The surface this nanobody covers on ComR, an HTH-type transcriptional repressor from Pseudovibrio, is mostly helical. It carries many acidic side chains, interspersed with lysines and small nonpolar patches. All structures and outcomes here reflect a computed view of the interface, and none comes from the lab.

Target sequence: MSPSRPRGRPRLFDKDEALNTIQRIFWENGYSATSLDQISAETRINRPSLYATFGSKKDMYIKCLEHFAEMMGKRTEAAILSETDISRGLEKVFMQAMEIYRPKASKSDGGPMGCFVTCTAPSEAGADEEIKEVLKMVLDKIDQTMRETVEAAIKDQKVQPKQTAKITGNLLGCLLNGLSLRARSGTSRDELELTAKAGIEQILA

Starting nanobody: QLQLVESGGGLVQAGGSMRLSCAASRNIVNYVMGWHRQAPGKQRELVAKIRPKTPRYADSVKGRFTISRDNTKNTVYLQMNSLKVEDTAVYYCAAREFFGIDEYWGQGTQVTVSS

Computed backbone of the complex, before any changes:
Amino acid sequence: MSPSRPRGRPRLFDKDEALNTIQRIFWENGYSATSLDQISAETRINRPSLYATFGSKKDMYIKCLEHFAEMMGKRTEAAILSETDISRGLEKVFMQAMEIYRPKASKSDGGPMGCFVTCTAPSEAGADEEIKEVLKMVLDKIDQTMRETVEAAIKDQKVQPKQTAKITGNLLGCLLNGLSLRARSGTSRDELELTAKAGIEQILA
Amino acid sequence: QLQLVESGGGLVQAGGSMRLSCAASRNIVNYVMGWHRQAPGKQRELVAKIRPKTPRYADSVKGRFTISRDNTKNTVYLQMNSLKVEDTAVYYCAAREFFGIDEYWGQGTQVTVSS
């Protein structure tokens, strides 16, 4: 049996829906430009309830960063496993990322563009050691996934890149991050996709 | 399932020191570890948390409390110095895996600071 609601306490809300709204706000505006009052207004959740559920503004932001990174990581793993050829698997990974960074269904002037993590966290990393550490962990996870994918393909004799698996993987990670920046600046999805395909080919060649 | 067991609580005089320990049932390398507390009639509040390198503290305990972790022993510590009566609470160890949503909590240990 659910406990009775205490007097004066706000109604319960869907935590996942609230977190998605908070993520969109941070994604659009960045951490420093987002206020707790803006979050409260857009979620329709008062500040005491937000704090009780998610913690401080920094706690909210970091939870959003990690949640986004986990979602992207799961999509990446699924894409790689769905293809036997590394080039097709990596193209699928990059095309799925471009869907998020530069959605075709979205209007060009609406919604967030680029990767939530790489477009918002770096500006905070110089002054905030915890955000810096989270950013590093996300980027390292991306690079590690790319390295492992390349290493497996080398072992299976499917590719023979000019660089080590470590460097080749790092280059793929850098390409993805560069495409994120270009998406944020408004580069069309078609151009991003062509650049992704060409970049993957060059890096694996 | 990650299990957390706190120890080290008890009675201490104001101005004194105490160290809490939290033993985890498995490897904590990939976890954000932390301590929360709940005083009678109050809401549970964060005291300190620690990522692999970066600790963070509630304003009320900065400079007095130190969180540390020993991944080889699967243990997290809270060194509490210059204790005040208002630090009296049940202290809970908490853990959350990086990029995960599930939180794990210990049963709590009582800290009582007498004047």

Residues are numbered sequentially along each chain, not by an antibody scheme. Every mutation is in the binder, and each mutant is compared with its parent, the best design up to that point.

The first mutant is Thr54Lys+Arg96Asp+Phe99His. In the parent, Thr54 of CDR2 lies against target Glu129 and Glu130 and hydrogen-bonds to Glu133. In CDR3, Arg96 pairs with target Glu66, and Phe99 rests on target Ala69, Met137, Val138 and Lys141. The mutant is predicted to behave as a severely compromised binder. It has no reliable pose. Asp96 would plausibly repel target Glu66, but the three effects cannot be separated.

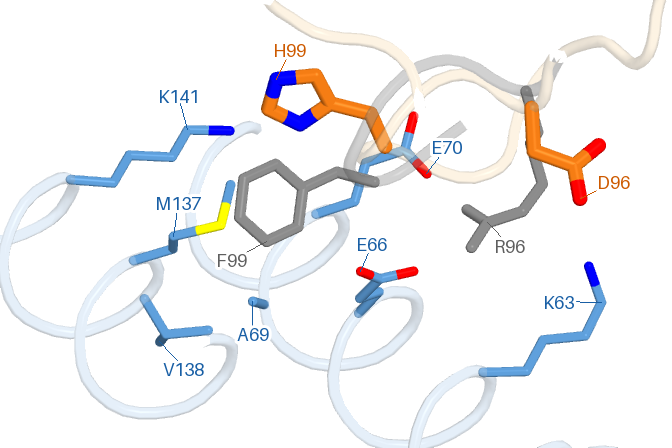
Phe99His and Arg96Asp laid onto the parent's pose, with old side chains gray, new ones orange and target residues, including Glu66, Ala69 and Met137, blue. These views use one predicted model apiece and draw its polar contacts as dashes; the text counts only contacts that most of the models share.

Thr54Tyr changes only the threonine that meets target Glu129, Glu130 and Glu133. Against the parent, the computed result is far worse. No trustworthy placement emerges. The ring is probably too bulky for a site where a short side chain and its backbone both bond to the target.

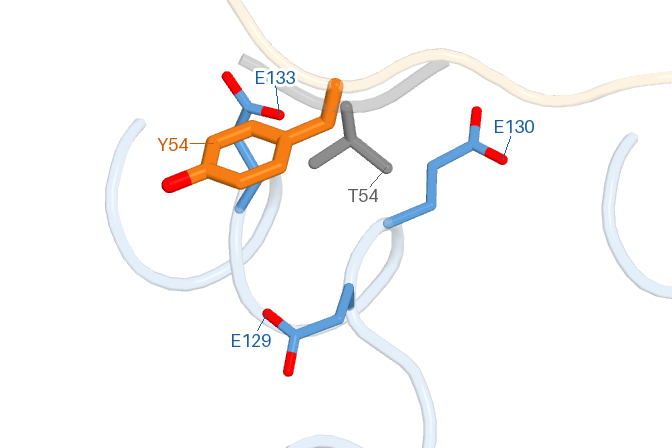
Thr54Tyr laid onto the parent's pose, beside target Glu129, Glu130 and Glu133.

Arg51Lys replaces a CDR2 arginine that forms salt bridges with target Glu66 and Glu130 and touches Val134. The predicted effect is that binding gets much weaker. The complex cannot be modelled with confidence, which suggests that a positive charge alone does not make a good substitute here.

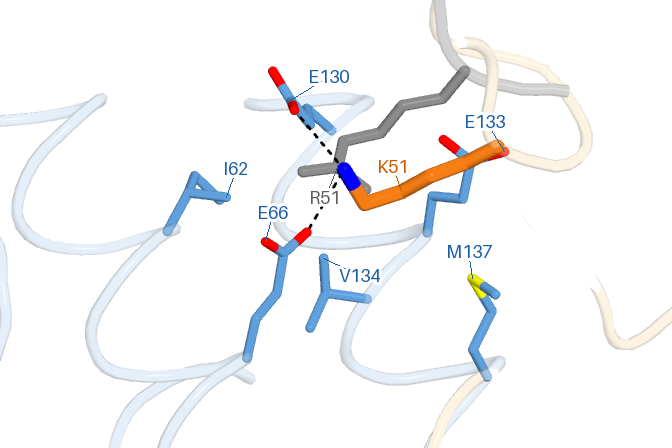
Arg51Lys among target Glu66, Glu130, Glu133 and Val134.

Asn30Lys alters a CDR1 residue that has no lasting contact with the target. With this mutation adopted, the target is expected to be held more tightly, and the mutant becomes the parent. Lys30 makes no lasting contact either, so contacts do not explain the gain. Long-range attraction to the acidic surface is one possibility.

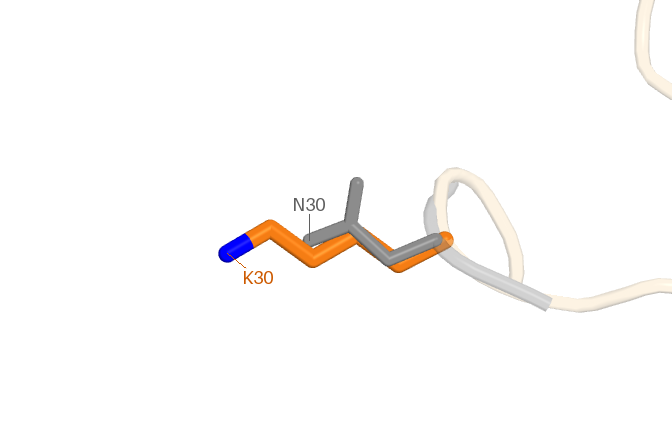
Asn30Lys, with no target residue near enough to draw.

Arg51Leu+Arg56Tyr+Phe99Asn spans two loops. Arg51 pairs with target Glu66 and Glu130, Arg56 of CDR2 pairs with target Asp59 and Glu130, and Phe99 covers the patch around target Ala69 and Met137. In the prediction, this mutant behaves as a greatly impaired binder. It finds no dependable pose. Losing two positive charges and a ring could explain that, though no one mutation can be blamed.

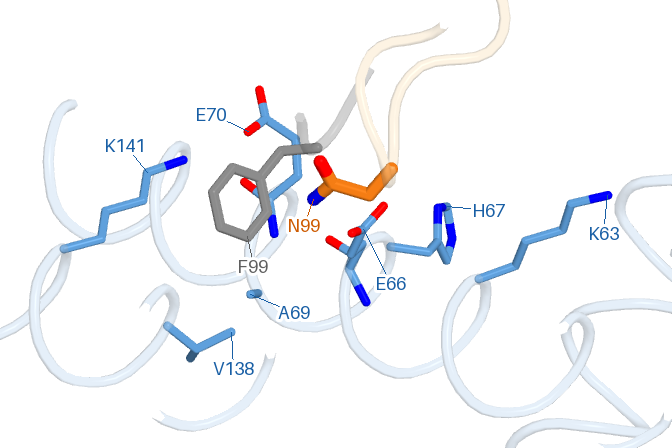
Phe99Asn from this mutant, laid onto the parent's pose near target Glu66, Ala69, Glu70 and Lys141.

Gly100Lys adds a side chain at a CDR3 position that makes no consistent target contact. Compared with the parent, it is predicted to be far better, and it is carried forward. Lys100 forms a salt bridge with target Glu70, which apparently outweighs the nearby like charge of target Lys74. Other contacts adjust too: binder Ile101 reaches target Leu19 and binder Arg96 meets target Lys63, while binder Arg51 loses its bridge to target Glu130 and binder Phe99 leaves target Val138.

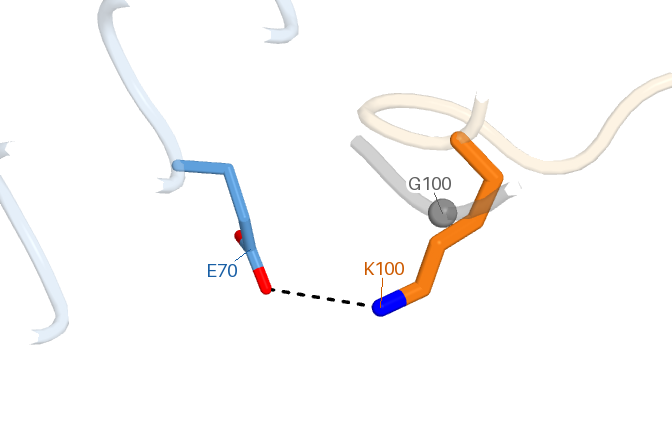
Gly100Lys beside target Glu70.

Phe99Pro replaces the ring that now lies on target Glu66, Ala69, Glu70, Met137 and Lys141, at a position whose backbone hydrogen-bonds to Glu66. The expected effect is that binding gets far weaker. The pose shifts, and of those partners Pro99 keeps only Ala69 and Glu70. Binder Lys49 also loses its bridge to target Asp59. Proline has neither a backbone NH to donate nor phenylalanine's reach, and both deficits probably matter.

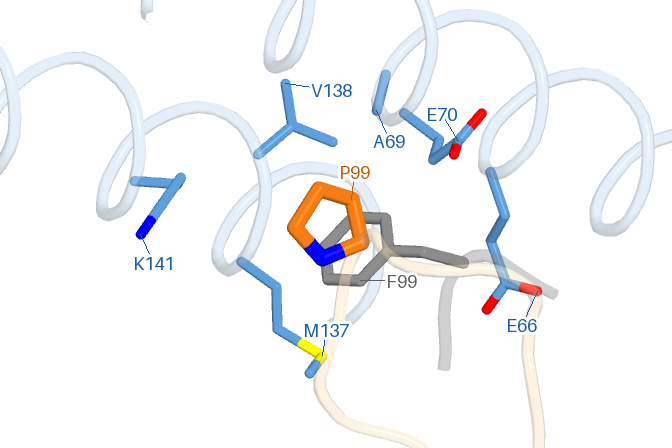
Phe99Pro with target Glu66, Ala69, Glu70, Met137 and Lys141.

Lys53Asp reverses the charge of a CDR2 residue that leans on target Glu133 and bonds to it through the backbone. Should it be adopted, the target is predicted to be held more weakly. Asp53 keeps no stable target contact, probably because the target's glutamates repel it.

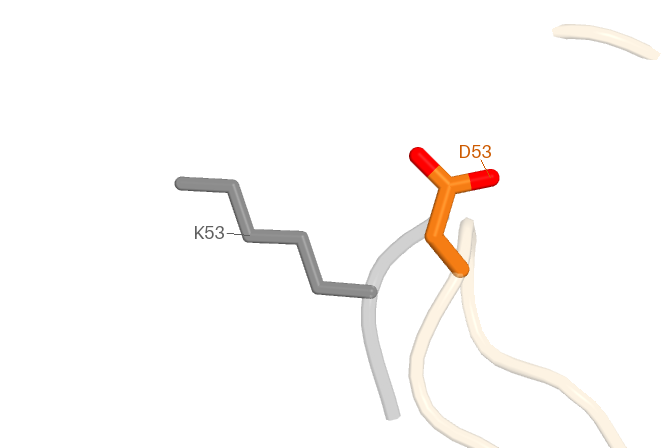
Lys53Asp, with the parent laid onto the new pose and no target residue near enough to draw.

Ile101Val shortens a CDR3 side chain that touches target Leu19, Lys63 and His67. As modelled, the mutant behaves as a binder roughly equivalent to the parent, which stays in place. Val101 keeps target Leu19 and trades the other two for target Phe54, so either branched nonpolar residue seems to fit.

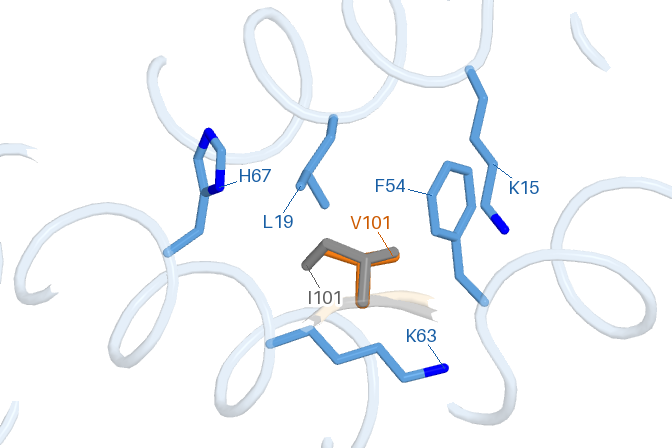
Ile101Val among target Lys15, Leu19, Phe54, Lys63 and His67.

Phe99Asn, now on its own, puts a small amide in place of the ring that stretches from target Glu66 to Met137 and Lys141. Relative to the parent, the computed outcome is worse. Asn99 keeps the backbone bond to target Glu66 and adds a hydrogen bond to Glu70, but loses Ala69, Met137 and Lys141. The pose moves, and binder Glu103 parts from target Lys63. The new bond apparently cannot repay the lost packing, though the retained backbone bond may explain why asparagine costs less than proline.

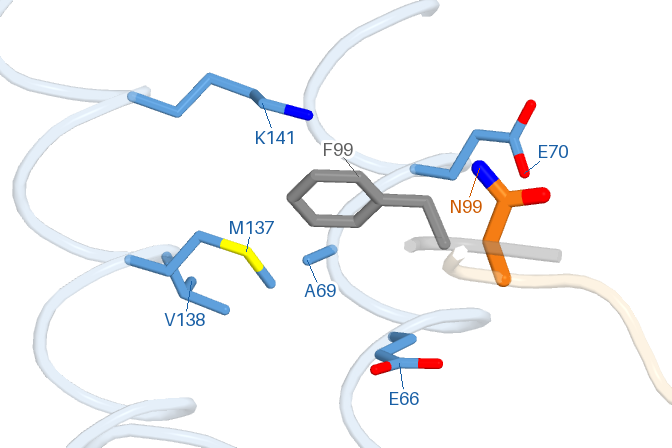
Phe99Asn with target Glu66, Ala69, Glu70, Met137 and Lys141.

Arg51Gly+Pro55Ala+Glu103Asp involves both CDR2 and CDR3. Arg51 pairs with target Glu66 and lies on Glu130, Glu133 and Val134. Pro55 has no regular partner, and Glu103 pairs with target Lys63. The predicted effect is that binding gets neither clearly stronger nor weaker, so the parent is kept. Gly51 only grazes target Glu133, and binder Pro52 settles against that residue in place of Lys53. Ala55 stays free, and Asp103 keeps the salt bridge. The arginine is evidently dispensable in this combination, perhaps because the loop adjusts or the other mutations compensate.

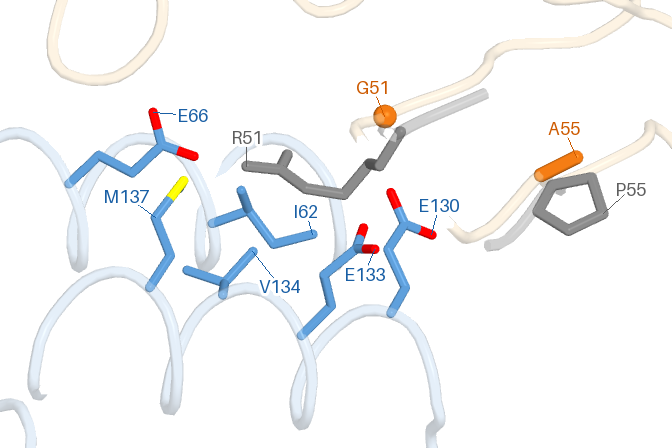
Arg51Gly and Pro55Ala, with target Glu66, Glu130, Glu133 and Val134.

Pro52Lys+Pro55Ala+Glu103Asp repeats two of those mutations alongside a change at Pro52, a CDR2 residue that just brushes target Glu133. Once they are adopted, the target is expected to be held more tightly, and all three pass into the new parent. Lys52 makes a backbone hydrogen bond to target Glu133, and binder Arg51 regains its bridge to target Glu130. Ala55 still has no partner, and Asp103 pairs with target Lys63. Freeing a backbone NH at position 52 is a plausible cause, but Pro52Lys is not tested alone.

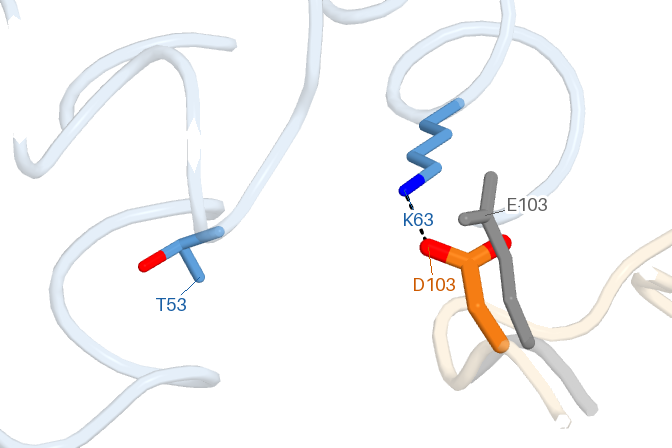
Glu103Asp with target Thr53 and Lys63.

Arg51Lys returns in this parent, where the arginine bridges target Glu66 and Glu130 and touches Glu133 and Val134. The mutant is again predicted to behave as a badly compromised binder, with no convincing pose. Since glycine is tolerated in one combination, lost arginine contacts cannot be the whole explanation. Lysine may fit poorly in its own right, offering fewer hydrogen bonds while leaving the loop little room to adjust.

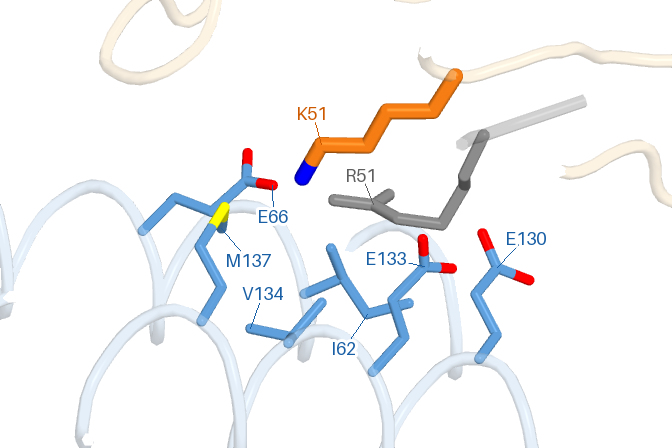
Arg51Lys with target Ile62, Glu66, Glu130, Glu133 and Val134.

Asp103Leu swaps the CDR3 carboxylate that pairs with target Lys63 for a nonpolar group of similar shape. Set against the parent, the prediction is far worse. The binder cannot be placed reliably. Glutamate and aspartate both make the salt bridge, so the negative charge is probably what this position supplies.

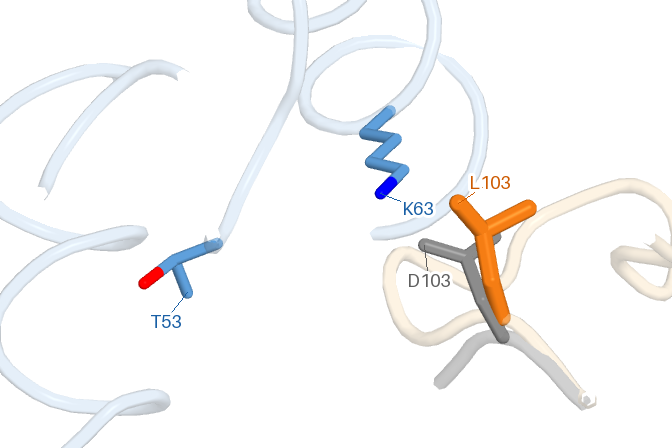
Asp103Leu laid onto the parent's pose, near target Thr53 and Lys63.

Arg56Gly removes the CDR2 side chain that runs along target Lys58 and bridges Asp59 and Glu130. The modelled effect is that binding gets much weaker. Gly56 has no persistent contact, and a new bridge from binder Lys49 to target Glu130 does not make up for it. The arginine likely matters because it ties two target helices to the binder at once.

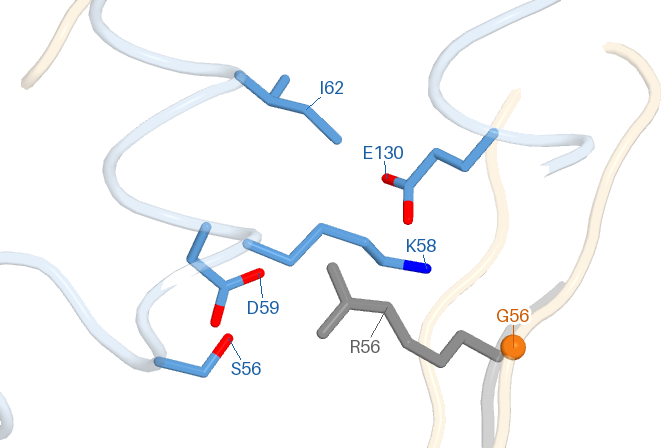
Arg56Gly with target Lys58, Asp59, Ile62 and Glu130.

Arg56Leu puts a sizeable uncharged side chain in place of the same link to target Asp59 and Glu130. Should it be adopted, the target is predicted to be held far more weakly. Leu56 touches target Glu130 but cannot form salt bridges, and binder Lys49 again pairs with that glutamate. The binder's framework residues Gln43 and Leu46 lose their hydrogen bonds to target Pro48 and Tyr51, respectively. Together with the glycine result, this suggests that bulk cannot stand in for the charged group.

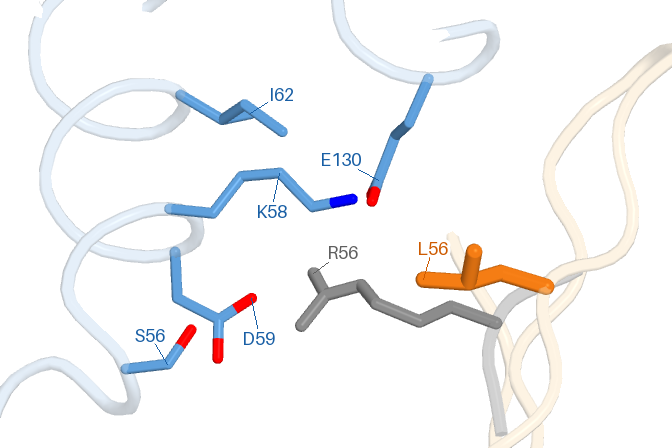
Arg56Leu with target Lys58, Asp59, Ile62 and Glu130.

Arg96Lys exchanges the CDR3 arginine that pairs with target Glu66 and lies along Lys63. This mutant is computed to behave as a much poorer binder. No well-defined complex results, so the cause is uncertain. Arginine's longer reach and flat guanidinium group may be needed to engage the glutamate beside a target lysine.

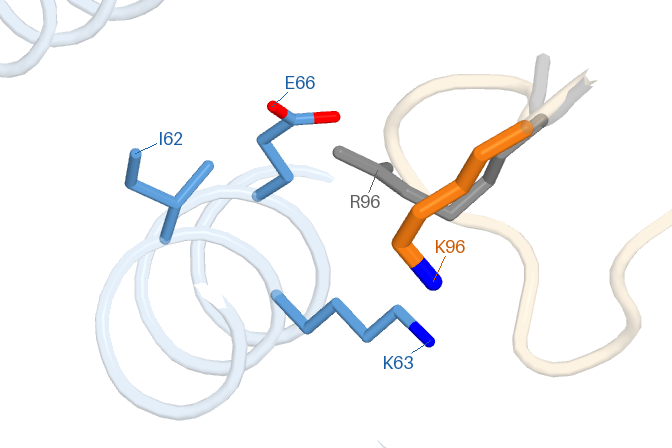
Arg96Lys laid onto the parent's pose, near target Ile62, Lys63 and Glu66.

The best design overall is Asn30Lys+Pro52Lys+Pro55Ala+Gly100Lys+Glu103Asp. It is predicted to bind far better than the starting nanobody, and its interface is modelled with confidence.

Final nanobody: QLQLVESGGGLVQAGGSMRLSCAASRNIVKYVMGWHRQAPGKQRELVAKIRKKTARYADSVKGRFTISRDNTKNTVYLQMNSLKVEDTAVYYCAAREFFKIDDYWGQGTQVTVSS

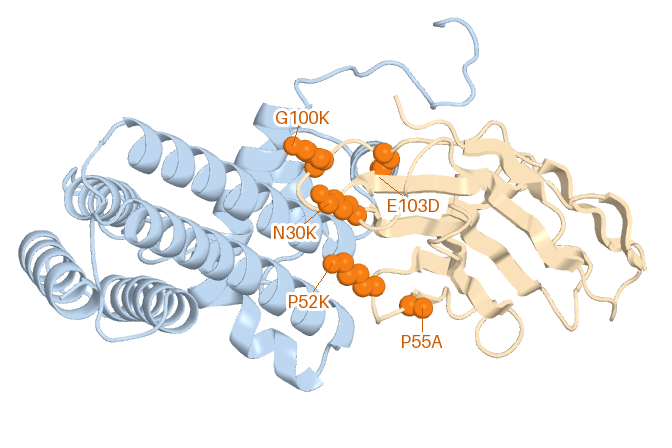
The final complex, with the target pale blue, the binder pale orange and the side chains that differ from the start as orange spheres.

The predictions favor a binder that meets this target's acidic residues with well-placed positive charges: Arg56 for target Asp59 and Glu130, Arg96 for target Glu66, and Lys100 for target Glu70. At binder position 51 they strongly prefer arginine to lysine, although glycine passes in one combination. Lysine at position 30 also helps without a direct partner. Target Lys63 calls for the opposite charge, an acidic residue at binder position 103.

They also favor a large nonpolar ring at binder position 99, lying over target Ala69 and Met137, and accept isoleucine or valine at 101 against target Leu19. Binder residues 52 to 54 do best as Lys-Lys-Thr, with their backbone bonded to target Glu133. The changes to avoid in the binder are an acid at 53, a bulky ring at 54, proline or a small polar residue at 99, loss of charge at 56 or 103, and lysine in place of arginine at 51 or 96.